Antibody Fv design against Cronobacter 4'-phosphopantetheinyl transferase acpT

Target sequence: MPSLSTPQAVARWLSPALRAQQPSGKRQASWLAGRVMLAWAVGTRGLPPLETDPHGKPFLPHRPELAFNLSHSDGVVALTLSDAGAVGCDIERIRPRGSWPSLARAIFSEEEQAMLSALPEEARLPAFWQCWTRREAHLKQRGGAVWELLQAPAILTPPEGVFLSDCRIEDLQIAVCACVPCKDIGKRLESLTLASL

Starting Fv, numbered sequentially along its heavy (H:) and light (L:) chains: VH: EVKLEESGGGLVQPGGSMKLSCAASGFNFGFYLINWVRQSPEKGLEWVAEILQFEDKSAIYYAESVKERFTILRDDSKSSVYLQMNSLRAEDTGIYYCSRIDILKFAEGIDYFDVWGAGTTVTVSS VL: DIQMTQSPTSLSASVGETVTITCRTSENVYNLLTWYQQKQGKSPQVLVYNAGNLMDGVPSRFSGSGSGTQYSLKINSLQPEDFGTYYCQHQVQYPLTFGGGTKLEIK

Predicted structure:
Amino acid sequence: MPSLSTPQAVARWLSPALRAQQPSGKRQASWLAGRVMLAWAVGTRGLPPLETDPHGKPFLPHRPELAFNLSHSDGVVALTLSDAGAVGCDIERIRPRGSWPSLARAIFSEEEQAMLSALPEEARLPAFWQCWTRREAHLKQRGGAVWELLQAPAILTPPEGVFLSDCRIEDLQIAVCACVPCKDIGKRLESLTLASL
Amino acid sequence: EVKLEESGGGLVQPGGSMKLSCAASGFNFGFYLINWVRQSPEKGLEWVAEILQFEDKSAIYYAESVKERFTILRDDSKSSVYLQMNSLRAEDTGIYYCSRIDILKFAEGIDYFDVWGAGTTVTVSS
Amino acid sequence: DIQMTQSPTSLSASVGETVTITCRTSENVYNLLTWYQQKQGKSPQVLVYNAGNLMDGVPSRFSGSGSGTQYSLKINSLQPEDFGTYYCQHQVQYPLTFGGGTKLEIK
Repeated sequence: MPSLSTPQAVARWLSPALRAQQPSGKRQASWLAGRVMLAWAVGTRGLPPLETDPHGKPFLPHRPELAFNLSHSDGVVALTLSDAGAVGCDIERIRPRGSWPSLARAIFSEEEQAMLSALPEEARLPAFWQCWTRREAHLKQRGGAVWELLQAPAILTPPEGVFLSDCRIEDLQIAVCACVPCKDIGKRLESLTLASL
Repeated sequence: EVKLEESGGGLVQPGGSMKLSCAASGFNFGFYLINWVRQSPEKGLEWVAEILQFEDKSAIYYAESVKERFTILRDDSKSSVYLQMNSLRAEDTGIYYCSRIDILKFAEGIDYFDVWGAGTTVTVSS
Repeated sequence: DIQMTQSPTSLSASVGETVTITCRTSENVYNLLTWYQQKQGKSPQVLVYNAGNLMDGVPSRFSGSGSGTQYSLKINSLQPEDFGTYYCQHQVQYPLTFGGGTKLEIK
């Protein structure tokens, strides 16, 4: 939501020290919007600077009981927040992408490839993005490095203590990974608009 | 320095065979789709083949015009990709480029040919 | 296959002029369209990705636009170093196809 990165929202919700961390260029608006969403969700005006873990995952050093993860794609930002342990989320716009069959064949597990092959042709691209977003959410939940996406285990049968849920809203695929059961995330989604602030 | 360097081009008769090589340096070969793209006055730029290889899995795709005549091979231990071309035809004449697409940028929605070699010329003529 | 139709095929212009090159696609490419520049004797290089995003180091006189099946590359205030051949390319399915090219020459 570009409207969440307006000067008014930024001034109301983000501290000067946090704003000094903002990137330049094309990613600035989504970066700011995500931090505004986080400040609103935590209930903190003037959100202070975030810190990062060794692989770059941001966290709230002053609220260690709260875990969160942000994701953005093509003008949309998603936030997952939990007081029950580490979380990860991923949001992707479902579009045709020329290289997706190569990624599926070379990187996905045999179980994932079998699932794709069993689907009608027109259903395969959405299912690819389902697998991809679940992989990303799981990686982010555990704080892994981006190249570990290529080595991630089969997501259809997650490890003990790891819970995945996903949904599709219009052309957006969303996945969440948590340490506690997190089913039916599509029924629990909240949309944030500038008017809600 | 990120580089791709093609070699192996030259003159060949119709029906002949030729093997092109692409040597890569300065990047982790395993995170990239490696492609052959050719250029001729008649057809301009034309995608030929693509290989992705990660550990013991691979995905290989060919343009219909070269399918069953060309074979793409990848050897990550030598940071090299090869294009074996058989049953060559006059329309295969052109400059052959090696190029790459970053797999990690695929998740960011960016999949274009970011690095190209200088090309090697293949001429198929009697 | 997605057919990519560039126009004009060739173009002559003077330094300082503004030129526009177009690319029509036979199907929606969802803004997944890349513009390449190829100078004489060199391999292609990316100028614009995803229809409108300039690569780092590309002068701001270049701009890309469009959606659906219609895309454009605009060059404001043409400079001598801008001549060469320009190609569009889609990124939505195999085969990855290119436009036929637009040769830009300085008068």

All structures and binding effects are predictions from modelled interfaces, not measurements.

Candidate 1. The mutation is V to N at position L:92, in CDR-L3, and predicted affinity goes down. The valine grazes the target loop at P96, R97 and G98. Asparagine rests against P96, and its backbone hydrogen-bonds to those of R97 and G98. These added contacts do not explain the decline, though partly burying a polar amide may carry a cost.

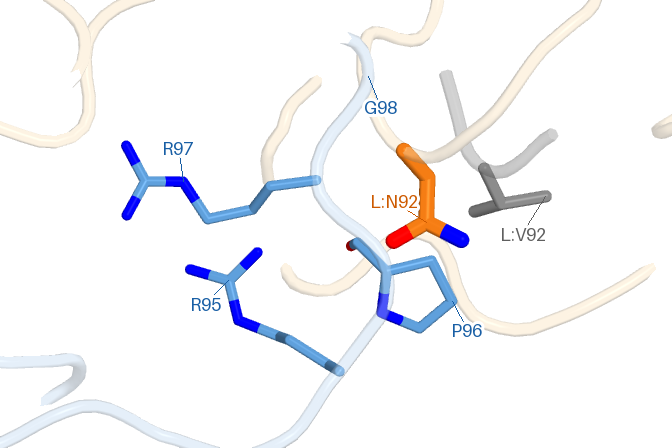
V to N at L:92 beside target R95, P96, R97 and G98, with the old side chain gray, the new one orange and target residues blue. In every panel, a dashed line is a polar contact in that particular model; the text goes by what most predictions agree on, which may be fewer bonds.

Candidate 2. With S to Q at position H:58, in CDR-H2, binding is likely better than the baseline's. The serine's backbone hydrogen-bonds to target R105, whereas glutamine only brushes R105 and A106. Nearby, H:F54 gains contact with target I107. The loop may sit more favorably against this helix, but the cause is uncertain. This candidate becomes the baseline.

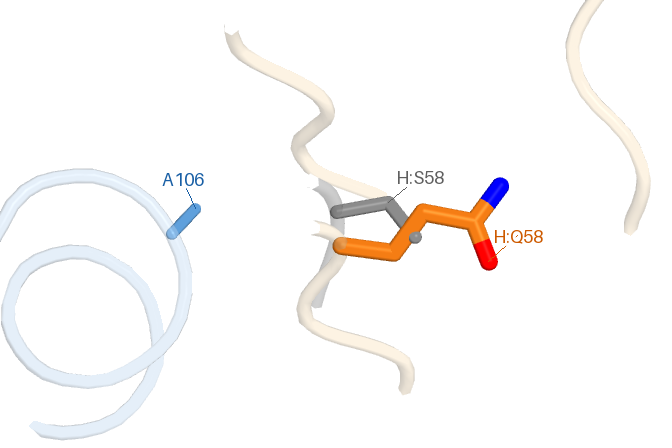
S to Q at H:58, with target A106.

Candidate 3. Given F to K at position H:106, in CDR-H3, the Fv will likely bind far worse. The phenylalanine nestles among target R97, W100, L103, F128, W129 and W132, with a backbone hydrogen bond to R97. Lysine keeps only L103 and adds a hydrogen bond to S99. H:E50 and H:L52 also lose contacts with the target helix, and new ones from H:K57 and H:A107 do not compensate. A flexible, charged chain probably fills this aromatic pocket poorly.

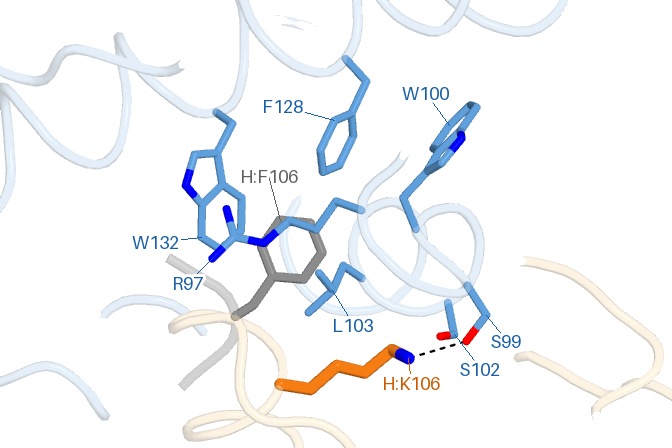
F to K at H:106, with target R97, S99, W100, S102, L103, F128 and W132.

Candidate 4. After F to V at position H:54, in CDR-H2, modelled binding holds steady. The ring lies against target I107 and L150, while the smaller valine meets A106 instead. One hydrophobic contact seems able to replace another here, which also suggests that reaching I107 is not essential. The baseline stays.

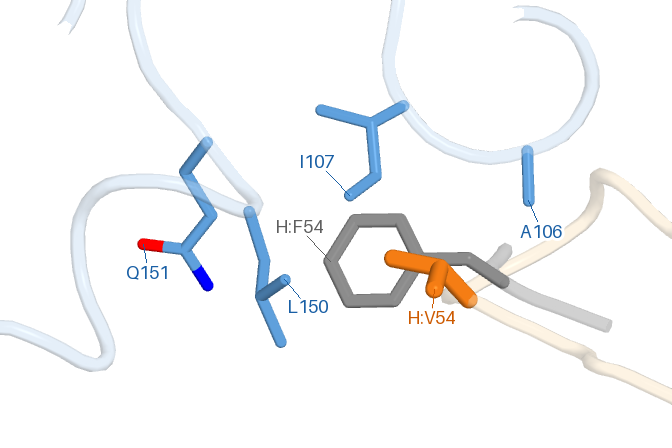
F to V at H:54, with target A106, I107, L150 and Q151.

Candidate 5. For L to Y at position L:32, in CDR-L1, the predicted change in binding is negligible. Both side chains lean on target R95 and R97, whose long stems can accommodate aliphatic or aromatic partners. L:Y30 loses its backbone hydrogen bond to R95 at no apparent net cost. Leucine stays.

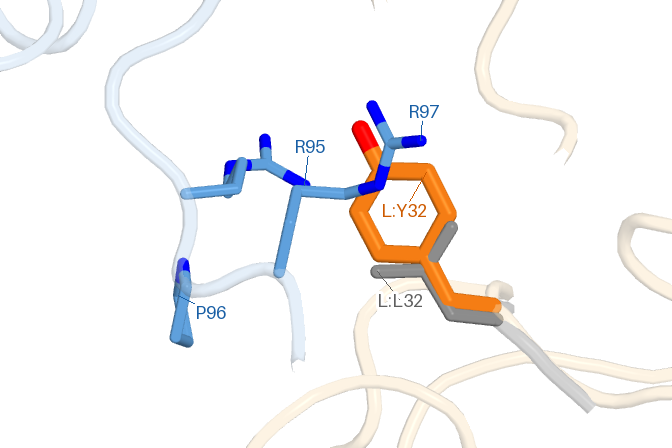
L to Y at L:32, with target R95, P96 and R97.

Candidate 6. The mutation is I to G at position H:110, in CDR-H3, and expected affinity falls. Either residue makes only glancing contact with target R97. Elsewhere, L:Y94 gains contact with target G98 and H:F54 loses I107. Direct contacts explain little, but glycine may loosen the loop that presents H:F106.

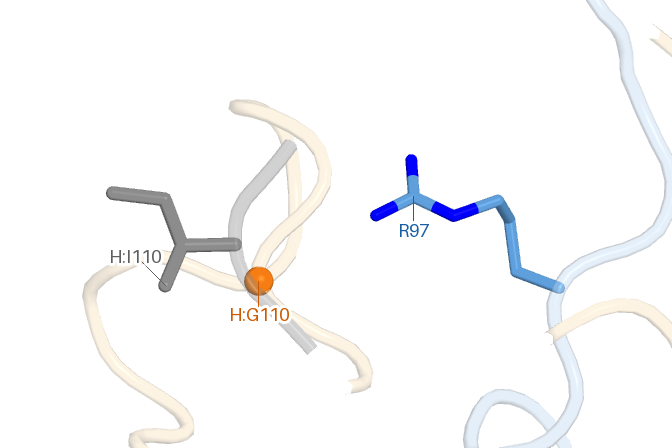
I to G at H:110, with target R97.

Candidate 7. With F to Q at position H:106, binding is likely far weaker than the baseline's. The variant cannot be placed reliably on the target, so its contacts are unknown. Glutamine is neutral, which suggests that losing the ring among target W100, F128, W129 and W132 is damaging even without lysine's charge.

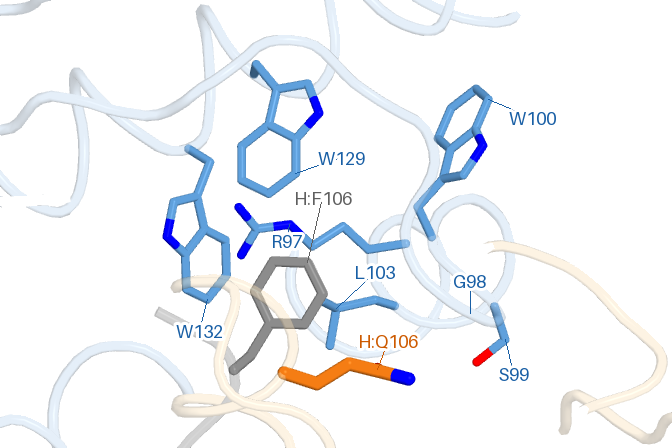
F to Q at H:106, with target R97, G98, S99, W100, L103, W129 and W132.

Candidate 8. Given Y to K at position L:30, in CDR-L1, the Fv will likely bind much worse. Tyrosine covers target R95 and P96, and its backbone hydrogen-bonds to R95. Lysine retains only P96, while L:Y94 gains target G98 and H:F54 loses I107. Candidate 5 tolerates losing the same hydrogen bond, so the likelier causes are the missing ring and a positive charge near an arginine-bearing loop.

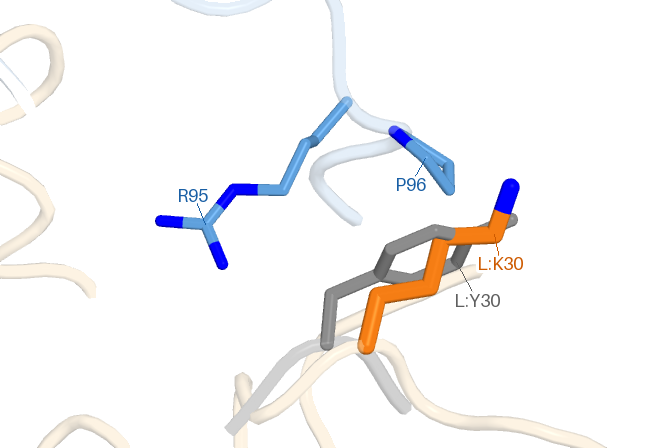
Y to K at L:30, with target R95 and P96.

Candidate 9. After L to H at position H:33, in CDR-H1, modelled binding deteriorates sharply. Leucine only skims target S99 and S102, and the histidine variant yields no trustworthy arrangement of the complex. Such light contacts do not account for the loss. A rigid, polar ring may fit badly beside the helix or disturb neighboring binder loops.

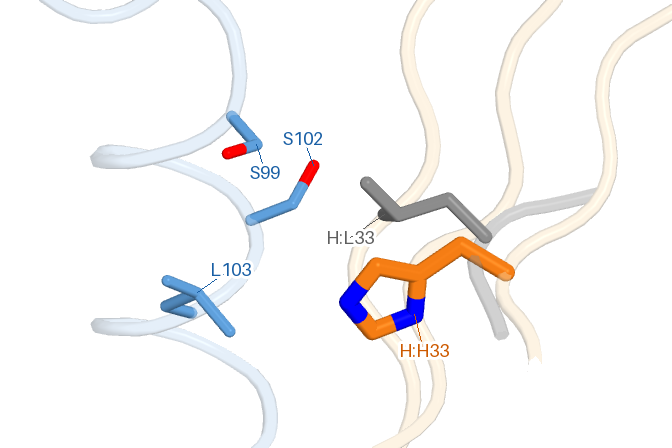
L to H at H:33, overlaid on the earlier design's pose, with target S99, S102 and L103.

Candidate 10. For Y to R at position L:30, the predicted change in binding is a large decrease. Like lysine, arginine keeps target P96 but loses both the packing and the hydrogen bond with R95. A new contact between H:A107 and target W132 does not rescue it. Both substitutions remove a ring and add positive charge, so the two effects cannot be separated.

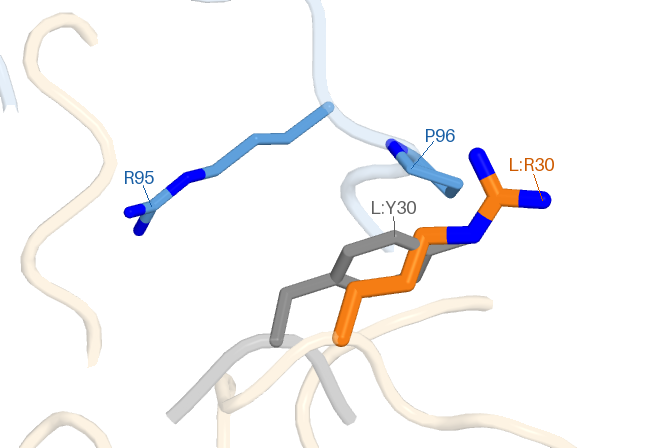
Y to R at L:30, with target R95 and P96.

Candidate 11. The mutation is G to K at position H:109, in CDR-H3, and predicted affinity is essentially flat. Glycine hardly reaches target R97. Lysine lies along it but brings a positive charge close to R95, so extra packing and repulsion may cancel. Glycine stays.

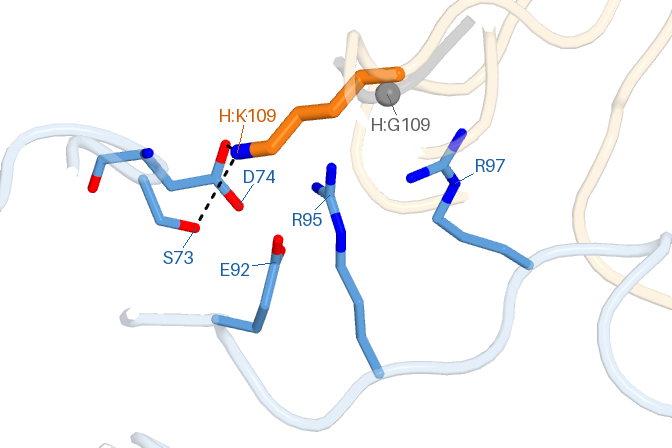
G to K at H:109, with target S73, D74, E92, R95 and R97.

Candidate 12. With L to E at position H:52, in CDR-H2, binding is likely far below the baseline's. Leucine sits against target S102, L103 and A106 on one face of the helix. With glutamate, the binding geometry is too uncertain to read. This largely nonpolar patch probably cannot repay the cost of stripping water from a carboxylate.

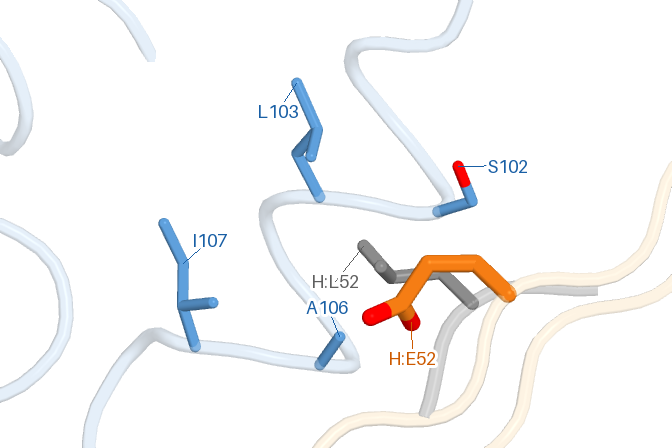
L to E at H:52, with target S102, L103, A106 and I107.

Candidate 13. Given F to L at position H:106, the Fv will likely bind much more weakly. No dependable model of the complex emerges, although leucine is hydrophobic. Together with lysine and glutamine, this suggests that the pocket lined by target W100, F128, W129 and W132 needs the size and flat shape of an aromatic ring.

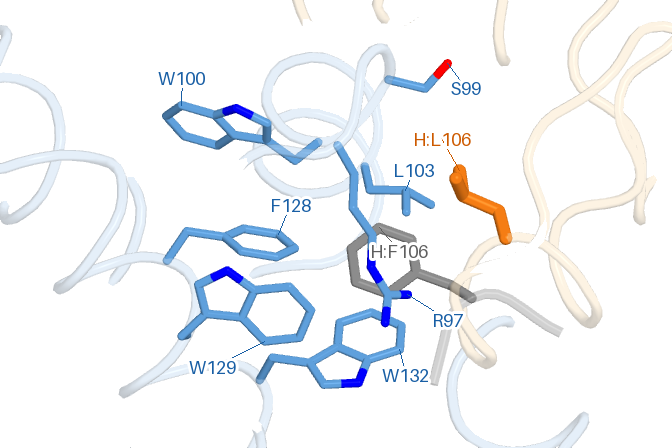
F to L at H:106, with target R97, S99, W100, L103, F128, W129 and W132.

Candidate 14. After Y to H at position L:94, in CDR-L3, modelled binding improves over the baseline. Tyrosine touches target P101 and hydrogen-bonds to S102, while histidine gives up both and just grazes G98. The contacts do not explain the gain, although a smaller ring might ease crowding at the start of the helix. This candidate becomes the baseline.

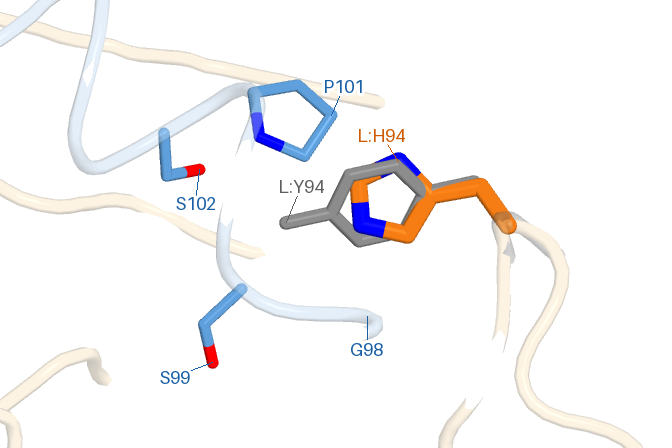
Y to H at L:94, with target G98, S99, P101 and S102.

Candidate 15. For L to W at position L:96, in CDR-L3, no appreciable change in binding is predicted. Leucine scarcely meets target G98, whereas tryptophan presses against G98 and S99. H:L33 also settles against S99, and H:D111 hydrogen-bonds to the S99 backbone. The bulk evidently fits, but the added contacts bring no net benefit. Leucine stays.

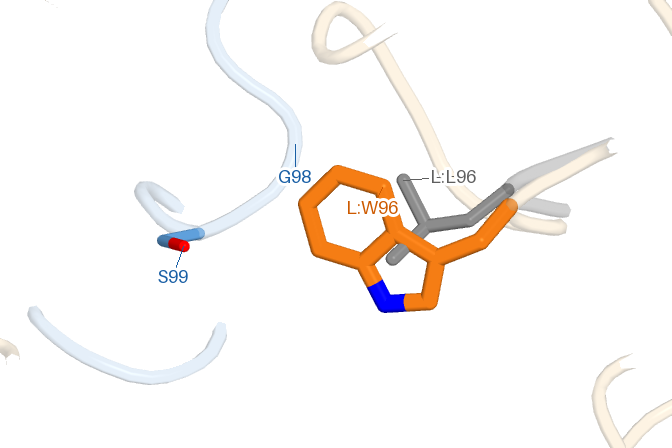
L to W at L:96, with target G98 and S99.

The best design is candidate 14, which carries S to Q at position H:58 and Y to H at position L:94. It has a confidently modelled interface and is predicted to bind far better than the starting Fv.

Final sequence: VH: EVKLEESGGGLVQPGGSMKLSCAASGFNFGFYLINWVRQSPEKGLEWVAEILQFEDKQAIYYAESVKERFTILRDDSKSSVYLQMNSLRAEDTGIYYCSRIDILKFAEGIDYFDVWGAGTTVTVSS VL: DIQMTQSPTSLSASVGETVTITCRTSENVYNLLTWYQQKQGKSPQVLVYNAGNLMDGVPSRFSGSGSGTQYSLKINSLQPEDFGTYYCQHQVQHPLTFGGGTKLEIK

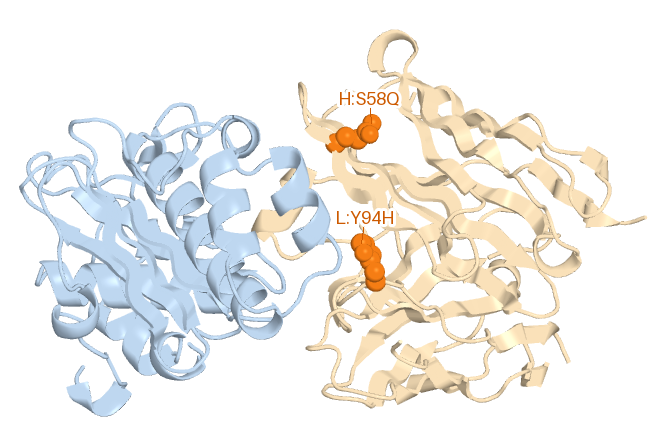
The whole final complex, with the target pale blue, the binder pale orange and side chains that differ from the start as orange spheres.

Against this target, the predictions favor phenylalanine at H:106 in the aromatic pocket, nonpolar leucine at H:52 against the helix at S102, L103 and A106, and tyrosine at L:30 over R95 and P96. They also favor keeping H:L33, H:I110 and L:V92 despite their modest contacts. In the final model, H:F31, H:I103 and H:L104 cover the hydrophobic patch at target W147 and L150, and H:D111 forms a salt bridge with R97, though none of these is tested by mutation.

Glutamine at H:58 and histidine at L:94 are preferred even though each makes fewer direct contacts, while H:54, H:109, L:32 and L:96 tolerate the substitutions tried. The predictions argue against nonaromatic residues at H:106, an acid at H:52, a basic residue at L:30, histidine at H:33, glycine at H:110 and asparagine at L:92. Extra contacts alone are a poor guide to predicted binding here.